# Designing an antibody Fv against small ubiquitin-related modifier 1

The target, small ubiquitin-related modifier 1 from Tremellomycetes: MSDAGSPSNAAETKPKADDNTLNIKIRATDGSEVFFKIKKTTKLNKLKNAYADRVGQDPGAIRLLFDGQRILDNATADDLDMEDGDVVDVLLEPQEAIVTRWQIVSSAVLLAS

The starting antibody Fv: VH: EVQLVESGGGLVQPGGSLRLSCAASGFTISSYHISWVRQAPGKGLEWVSVIYRGGNTYYADSVKGRFTISRHNSKNTLYLQMNSLRAEDTAVYYCARLERKSLVWGQGTTVTVSS VL: DIVMTQSPSFLSASVGDRVTITCRASQGVERIFLAWYQQKPGKAPKLLIYAASNLASGVPSRFSGSGSGTEFTLTISSLQPEDFATYYCQQRNYNRVVTFGQGTKLEIK

Computed backbone of the complex, before any changes:
Amino acid sequence: MSDAGSPSNAAETKPKADDNTLNIKIRATDGSEVFFKIKKTTKLNKLKNAYADRVGQDPGAIRLLFDGQRILDNATADDLDMEDGDVVDVLLEPQEAIVTRWQIVSSAVLLAS
Amino acid sequence: EVQLVESGGGLVQPGGSLRLSCAASGFTISSYHISWVRQAPGKGLEWVSVIYRGGNTYYADSVKGRFTISRHNSKNTLYLQMNSLRAEDTAVYYCARLERKSLVWGQGTTVTVSS
Amino acid sequence: DIVMTQSPSFLSASVGDRVTITCRASQGVERIFLAWYQQKPGKAPKLLIYAASNLASGVPSRFSGSGSGTEFTLTISSLQPEDFATYYCQQRNYNRVVTFGQGTKLEIK
């Protein structure tokens, strides 16, 4: 008695994610997408670092969201019930200090005039 | 089509044993975390046990030490071995793939523990 | 174990009413692991809300979820006749221990 799986479609062979890996899409606000194949046991902070490196950004300048929520530091894809083909959104970290400095400068210019 | 089908329910006396089966089709059972969930007559849902795709198992306190979840990967089948059964174990037992965005439930199998 | 307590346990309301069901956890629960289910008599539960506030596929927009920490709510903004059902909140933790609320039975007048 054989437990061999069903034959793949020979005309179109898509890689099946094995038991321990997922194909994850990271989507930026400009609509650009980067694809990663990760292990389900990989800590998602490593995914953030890998994405930042690939697109030439500082990991500290970005955050990753999953289902609209910031990804926890030590969470794995398995912890979050991620599925093959799931999407992770990337956003820039807020620049609150820069906005505050701009508003202070704008107020000073107004007073000097 | 993705399906889970439970079997093996029946009438059993207190202190007895029963083994439930859950046959999966349309997916590979060892690629998912699969749970047993029960519902006593007229009551709410109660989670019973889970087997991780990696093989680790967890149990609700109410069944710990009496119930054992297992699977046979080549048969694509999940099992629940229930020992030392009590009247409060009377319920419809479902196997379920409880994923973040989707659910796969079986139709259930009824276990009645009665003198 | 985390205990999930729903209120009310039973609710009778009219078509068009706004209905709110609350789920309290005995300790903090991550929003991403919080779900709401609808179960009609003789049927398997159906997912309504996942990750505390995201609508499941095919769920009407009159359903919404909110909350964090120990208190979560399910709201039906304008009750319809087909919304007669029992509603459950569900949480899990990182160890895959799952807990359901006791249920809220909603009847339509």

Residues are numbered sequentially along each chain, not by an antibody convention. Binder residues are marked heavy or light, and all others belong to the target. All structures and outcomes here are computational predictions, not measured results.

The site was strongly acidic. It included helical D78, D79 and L80, with D67, D81, E83 and D86 in loops. F66, Q69, L72 and A75 offered uncharged surface, while D19, N20, K40 and T41 formed another patch. At the start, heavy R100 made salt bridges with D67 and D86, light R92 with D81, and light R96 with D78 and D81.

## 1. Heavy R53Y

Heavy R53, in CDR-H2, formed a salt bridge with D78 but also lay against the positively charged K40. Its mutation to tyrosine was favored by the calculation, and the variant became the running best.

Heavy Y53 only grazed N20, K40, T41 and D78. New hydrogen bonds linked the heavy S31 backbone to K40 and heavy R100 to the L80 backbone. Relieving the repulsion from K40 probably outweighed losing the salt bridge.

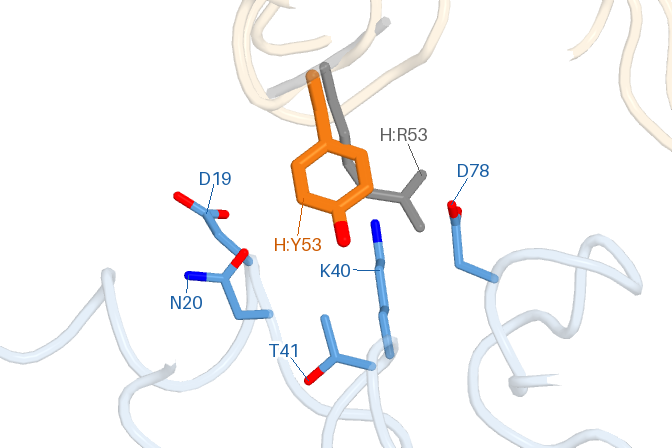
Heavy R53Y near D19, N20, K40, T41 and D78, with the old side chain in gray, the new one in orange and target residues in blue. Here and below, any dashes link polar atoms that lie close in one sampled model; some don't hold up in repeat predictions, and the text doesn't count them.

## 2. Heavy L98E, light Y50W and light N54E

Heavy L98, in CDR-H3, brushed D81. Light Y50 in the framework and light N54 in CDR-L2 both touched D67 lightly. The three mutations were predicted to be very damaging and were discarded.

No reliable binding pose emerged. Both glutamates replaced residues beside target aspartates, so repulsion was a plausible cause, although the bulkier tryptophan could also have contributed.

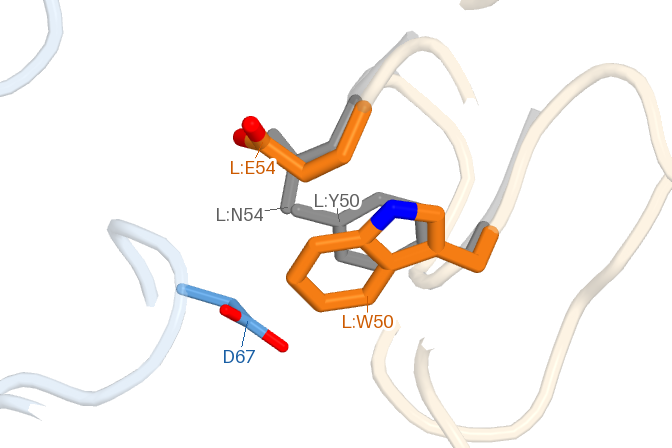
Light Y50W and light N54E beside D67, with the variant superimposed on the earlier design's pose.

## 3. Heavy L103Q

Heavy L103, in CDR-H3, had no consistent contact with the target. Glutamine here was predicted to be harmful, so leucine stayed.

The variant could not be placed on the target with confidence, which the contacts did not explain. The leucine may have supported the shape of the loop carrying heavy R100.

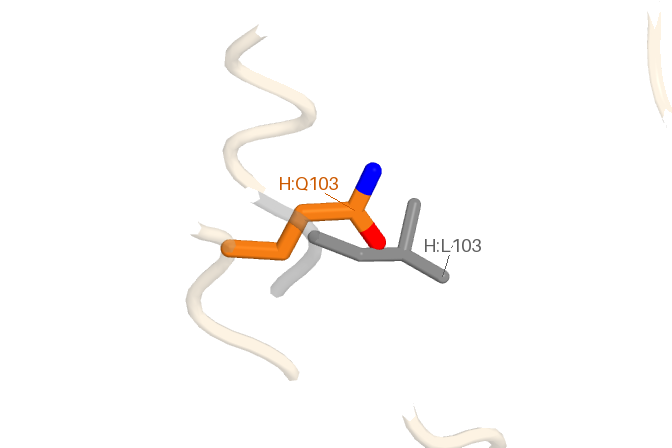
Heavy L103Q, with no target residue near enough to draw.

## 4. Heavy S31Q, Y52G and G54R

Heavy S31, in CDR-H1, rested against D19 and hydrogen-bonded to it, while its backbone bonded to K40. Heavy Y52 and G54, in CDR-H2, made no lasting target contact. The combination was predicted to be advantageous and became the running best.

Heavy Q31 merely skimmed D19 and K40, heavy R54 brushed T41, and heavy G52 remained out of contact. Light Y94, in CDR-L3, gained packing on A75. Heavy E99 no longer lay close to the like-charged E83, but heavy K101 lost a salt bridge with D86. A small shift in pose may have helped, though no single mutation could be credited.

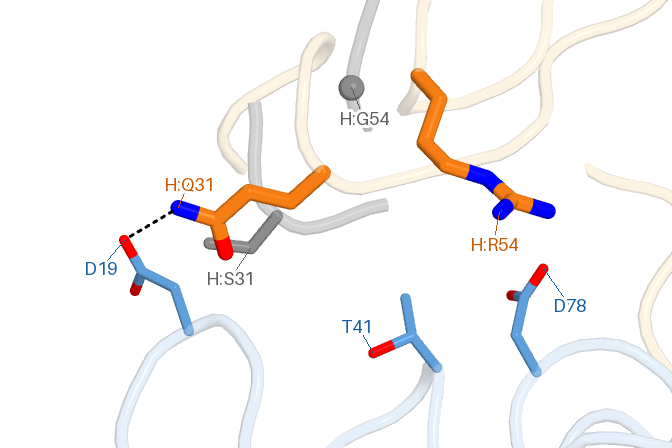
Heavy S31Q and G54R with D19, T41 and D78.

## 5. Light R31N and Y94F

Light R31, in CDR-L1, made only slight contact with Q69. Light Y94, in CDR-L3, lay against L72, A75 and D79. The calculation favored this pair, and both mutations were carried forward.

Light N31 packed against Q69, and light F94 kept the tyrosine's partners without its hydroxyl. Light E30 gained packing on L72, light I32 on D67, and light N54 hydrogen-bonded to the D67 backbone, while heavy H33 lost packing on D78. The light chain seemed to sit more snugly, for which either mutation might have been responsible.

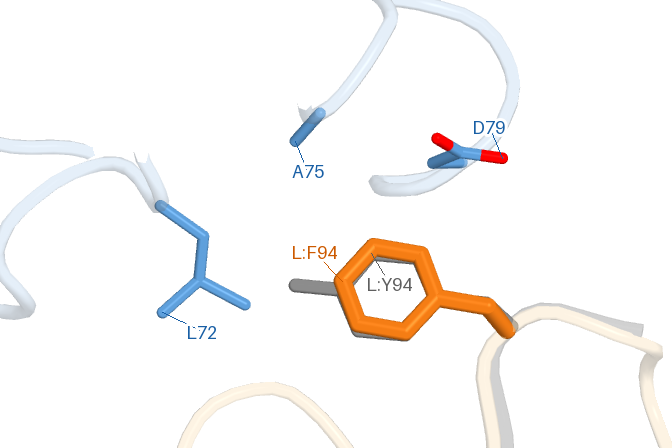
Light Y94F beside L72, A75 and D79.

## 6. Heavy Y53R, light N31R and light F94Y

These mutations restored three starting residues. In the running best, heavy Y53 rested on D78, light N31 on Q69, and light F94 on L72, A75 and D79. The reversal was disfavored by the calculation and was not kept.

Heavy R53 regained its D78 salt bridge and hydrogen-bonded to N20, but again sat near the charge of K40. Light R31 only grazed Q69, light Y94 lacked the A75 contact, and light I32 lost packing on D67 and Q69. This agreed with variants 1 and 5, suggesting that an acidic site does not reward arginine at every position.

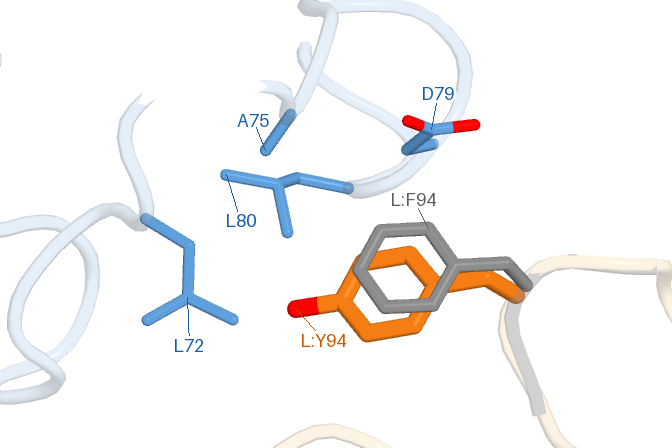
Light F94Y with L72, A75, D79 and L80.

## 7. Light E30W

Light E30, in CDR-L1, packed against L72. Tryptophan in its place was predicted to be severely harmful, and the glutamate was retained.

Light W30 still lay against L72, but light N31 lost its packing on Q69 and light N54 its hydrogen bond to the D67 backbone. The large ring may have displaced the light chain, so a nearby leucine was not reason enough to add hydrophobic bulk.

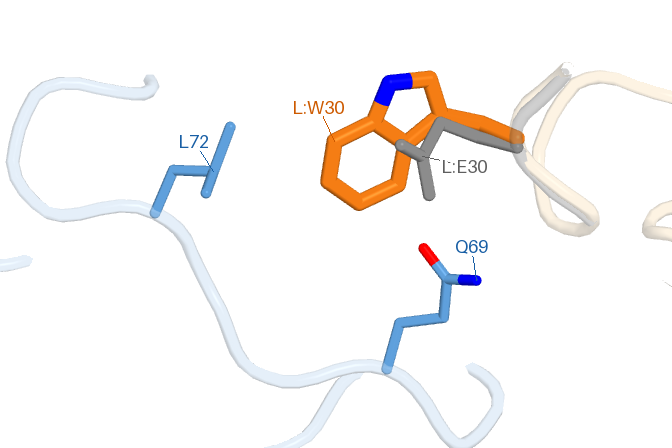
Light E30W near Q69 and L72, with the old binder superimposed on the new pose.

## 8. Light F33Y and R96H

Light F33, in CDR-L1, rested on L80. Light R96, in CDR-L3, formed salt bridges with D78 and D81 and hydrogen-bonded to the D78 backbone. The calculation strongly disfavored the pair, leaving the running best unchanged.

No dependable pose was found. Histidine is shorter than arginine and mostly neutral, so it probably could not replace those salt bridges. A tyrosine hydroxyl near the nonpolar L80 may have added to the cost.

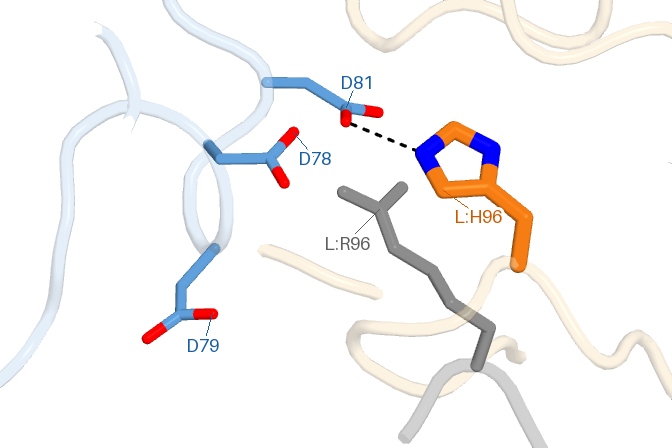
Light R96H with D78, D79 and D81.

## 9. Heavy Y53R and R100V

Heavy Y53 lay against D78. Heavy R100, in CDR-H3, packed on F66, D67 and D81, formed salt bridges with D67 and D86, and made backbone-mediated hydrogen bonds with D81. This variant was predicted to be highly damaging and was dropped.

Its position on the target was uncertain. Earlier designs with heavy R53 had kept a defined pose, so suspicion fell mainly on heavy R100V. Valine has neither the reach nor the charge to engage those aspartates.

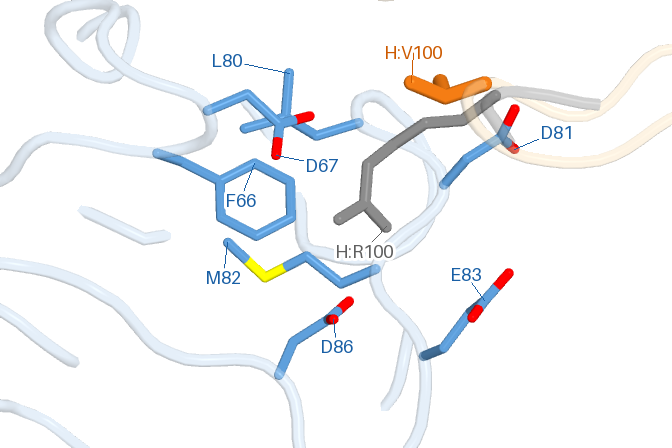
Heavy R100V among F66, D67, L80, D81, M82, E83 and D86, with the variant placed on the earlier design's pose.

## 10. Light N54T and F94I

Light N54 packed on D67 and hydrogen-bonded to its backbone, while light F94 covered L72, A75 and D79. Together the mutations were predicted to be harmful, and neither was kept.

Light T54 made no persistent contact, and light I94 reached only D79. Light I32 lost packing on D67 and Q69, and light R92 lost its D81 salt bridge. Heavy Q31 and Y53 gained contacts with K40, and heavy H33 with D78, apparently without compensating. The beta-branched replacements probably lacked the shape or reach of the originals.

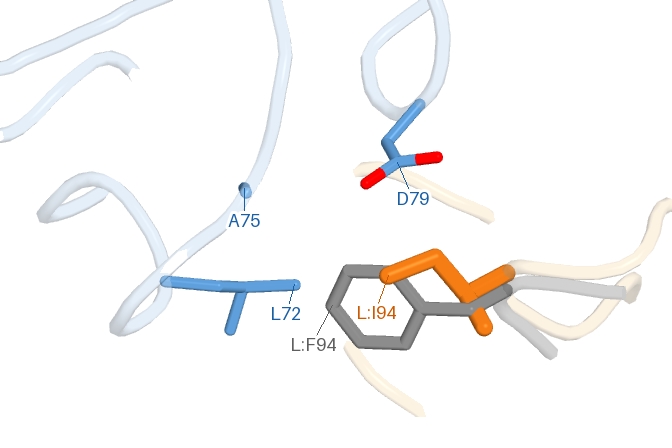
Light F94I beside L72, A75 and D79.

## 11. Heavy Y53T, heavy R100A and light Y50E

Heavy Y53 rested on D78 and light Y50 on D67, while heavy R100 paired with D67 and D86. The three mutations were heavily disfavored by the calculation, so the running best stood.

No credible pose was obtained. Removing a positive partner of D67 while placing glutamate beside it probably turned attraction into repulsion. This echoed variant 9, although neither tested heavy R100 alone.

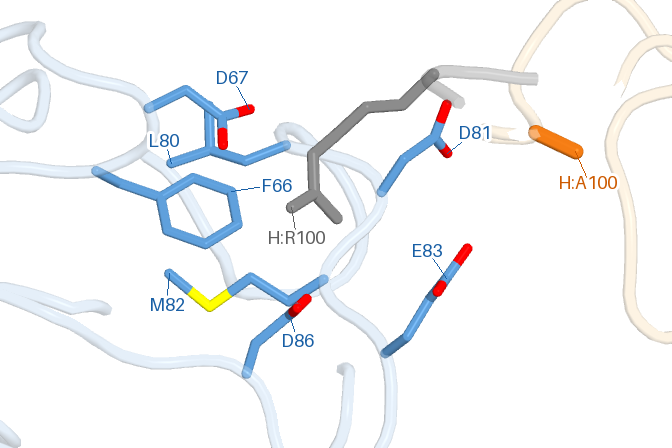
Heavy R100A with F66, D67, L80, D81, M82, E83 and D86, the variant overlaid on the earlier design's pose.

## 12. Light R96H

This variant changed only light R96, the salt-bridge partner of D78 and D81. Histidine was predicted to be damaging, and arginine remained.

Light H96 hydrogen-bonded to D81 but made no salt bridge. Heavy H33 lost its hydrogen bond to D78, while heavy Y53 gained one. A neutral hydrogen bond seemed a poor substitute for a charge between two aspartates. The greater loss in variant 8 suggested that light F33Y had added harm there.

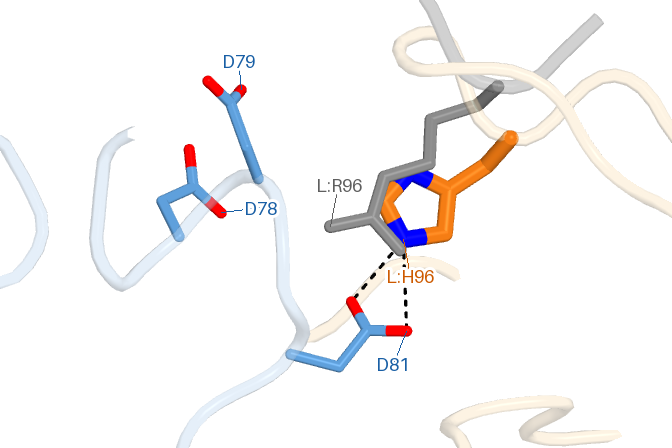
Light R96H near D78, D79 and D81.

## 13. Heavy E99Q and light I32A

Heavy E99, in CDR-H3, just brushed D81. Light I32, in CDR-L1, packed against F66, D67, Q69 and L80. The pair was predicted to be helpful and became the running best.

Heavy Q99 packed on D81 and hydrogen-bonded to its backbone, and the heavy Q31 backbone bonded to K40. Light A32 kept only faint contact with Q69 and L80. Exchanging a carboxylate for an amide plausibly allowed a closer approach to D81. Whether the alanine helped or was simply carried along remained unresolved.

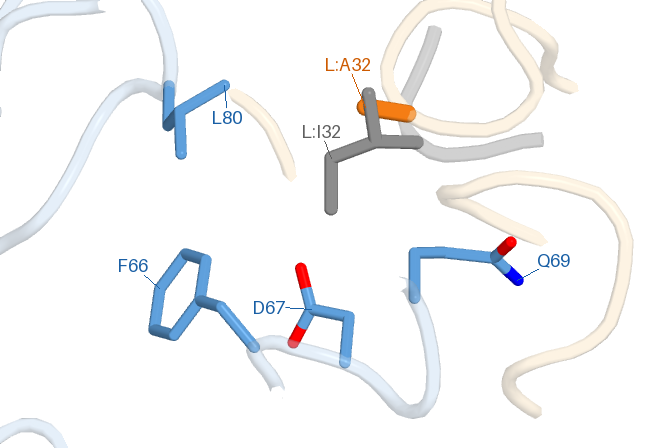
Light I32A with F66, D67, Q69 and L80.

## 14. Light A51D and R92H

Light A51, in CDR-L2, sat against D67. Light R92, in CDR-L3, formed a salt bridge with D81 and hydrogen-bonded to the D79 backbone. These mutations were predicted to be very harmful and were rejected.

The calculation gave no trustworthy pose. One mutation put an acid beside D67 and the other removed a positive partner of D81, so either or both could have been at fault.

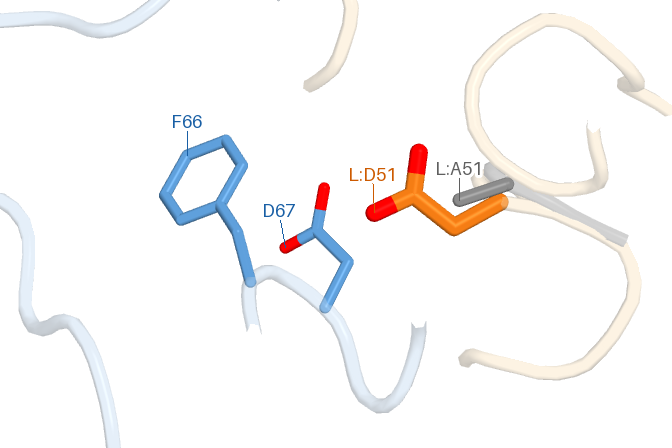
Light A51D beside F66 and D67, with the variant superimposed on the earlier design's pose.

## 15. Heavy S30D

Heavy S30, in CDR-H1, had no regular contact with the target. Aspartate was predicted to be tolerated, with essentially no change, and the running best was retained.

Heavy D30 also stayed out of contact, which probably explained why this added negative charge mattered so little.

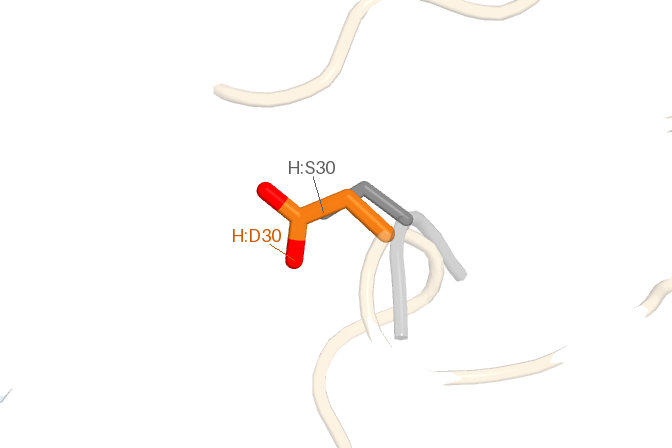
Heavy S30D, with no target residue close enough to show.

## 16. The final design and what the target wants

Variant 13 was the overall best. It carried heavy S31Q, Y52G, R53Y, G54R and E99Q with light R31N, I32A and Y94F. The calculation favored it far above the start and modelled its interface with confidence.

The final sequence: VH: EVQLVESGGGLVQPGGSLRLSCAASGFTISQYHISWVRQAPGKGLEWVSVIGYRGNTYYADSVKGRFTISRHNSKNTLYLQMNSLRAEDTAVYYCARLQRKSLVWGQGTTVTVSS VL: DIVMTQSPSFLSASVGDRVTITCRASQGVENAFLAWYQQKPGKAPKLLIYAASNLASGVPSRFSGSGSGTEFTLTISSLQPEDFATYYCQQRNFNRVVTFGQGTKLEIK

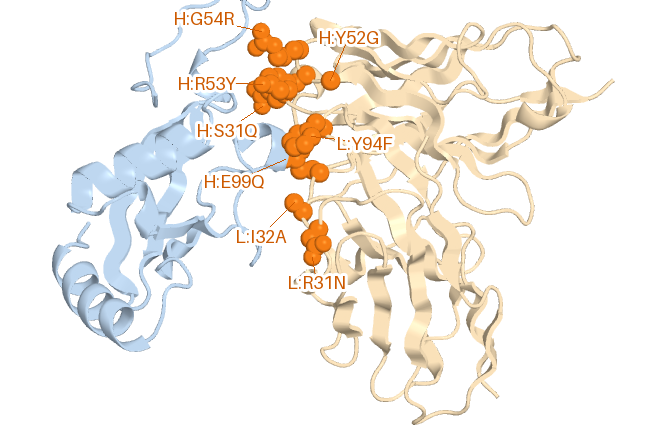
The whole final complex, with the target pale blue, the binder pale orange and side chains that differ from the start as orange spheres.

The predictions favored long, positive side chains facing the aspartates: heavy R100 for D67 and D86, light R92 for D81, and light R96 for D78 and D81. Only light R96 was tested alone. In the final model, heavy K101 also paired with D86, while heavy H33 hydrogen-bonded to D78 and heavy S102 to E83.

Around these charges, the favored designs used mostly neutral residues. Aromatics lay at heavy Y53 on D78, light Y50 on D67, light F33 on L72 and L80, and light F94 on L72 and D79. Amides served at heavy Q31 by D19, heavy Q99 by D81, light N31 by Q69 and light N54 by D67.

The calculations argued against variants with new acids facing D67 or D81, arginine at heavy 53 beside K40, tryptophan at light 30 or glutamine in place of heavy L103. Above all, they disfavored variants that removed the arginines engaging the acidic cluster.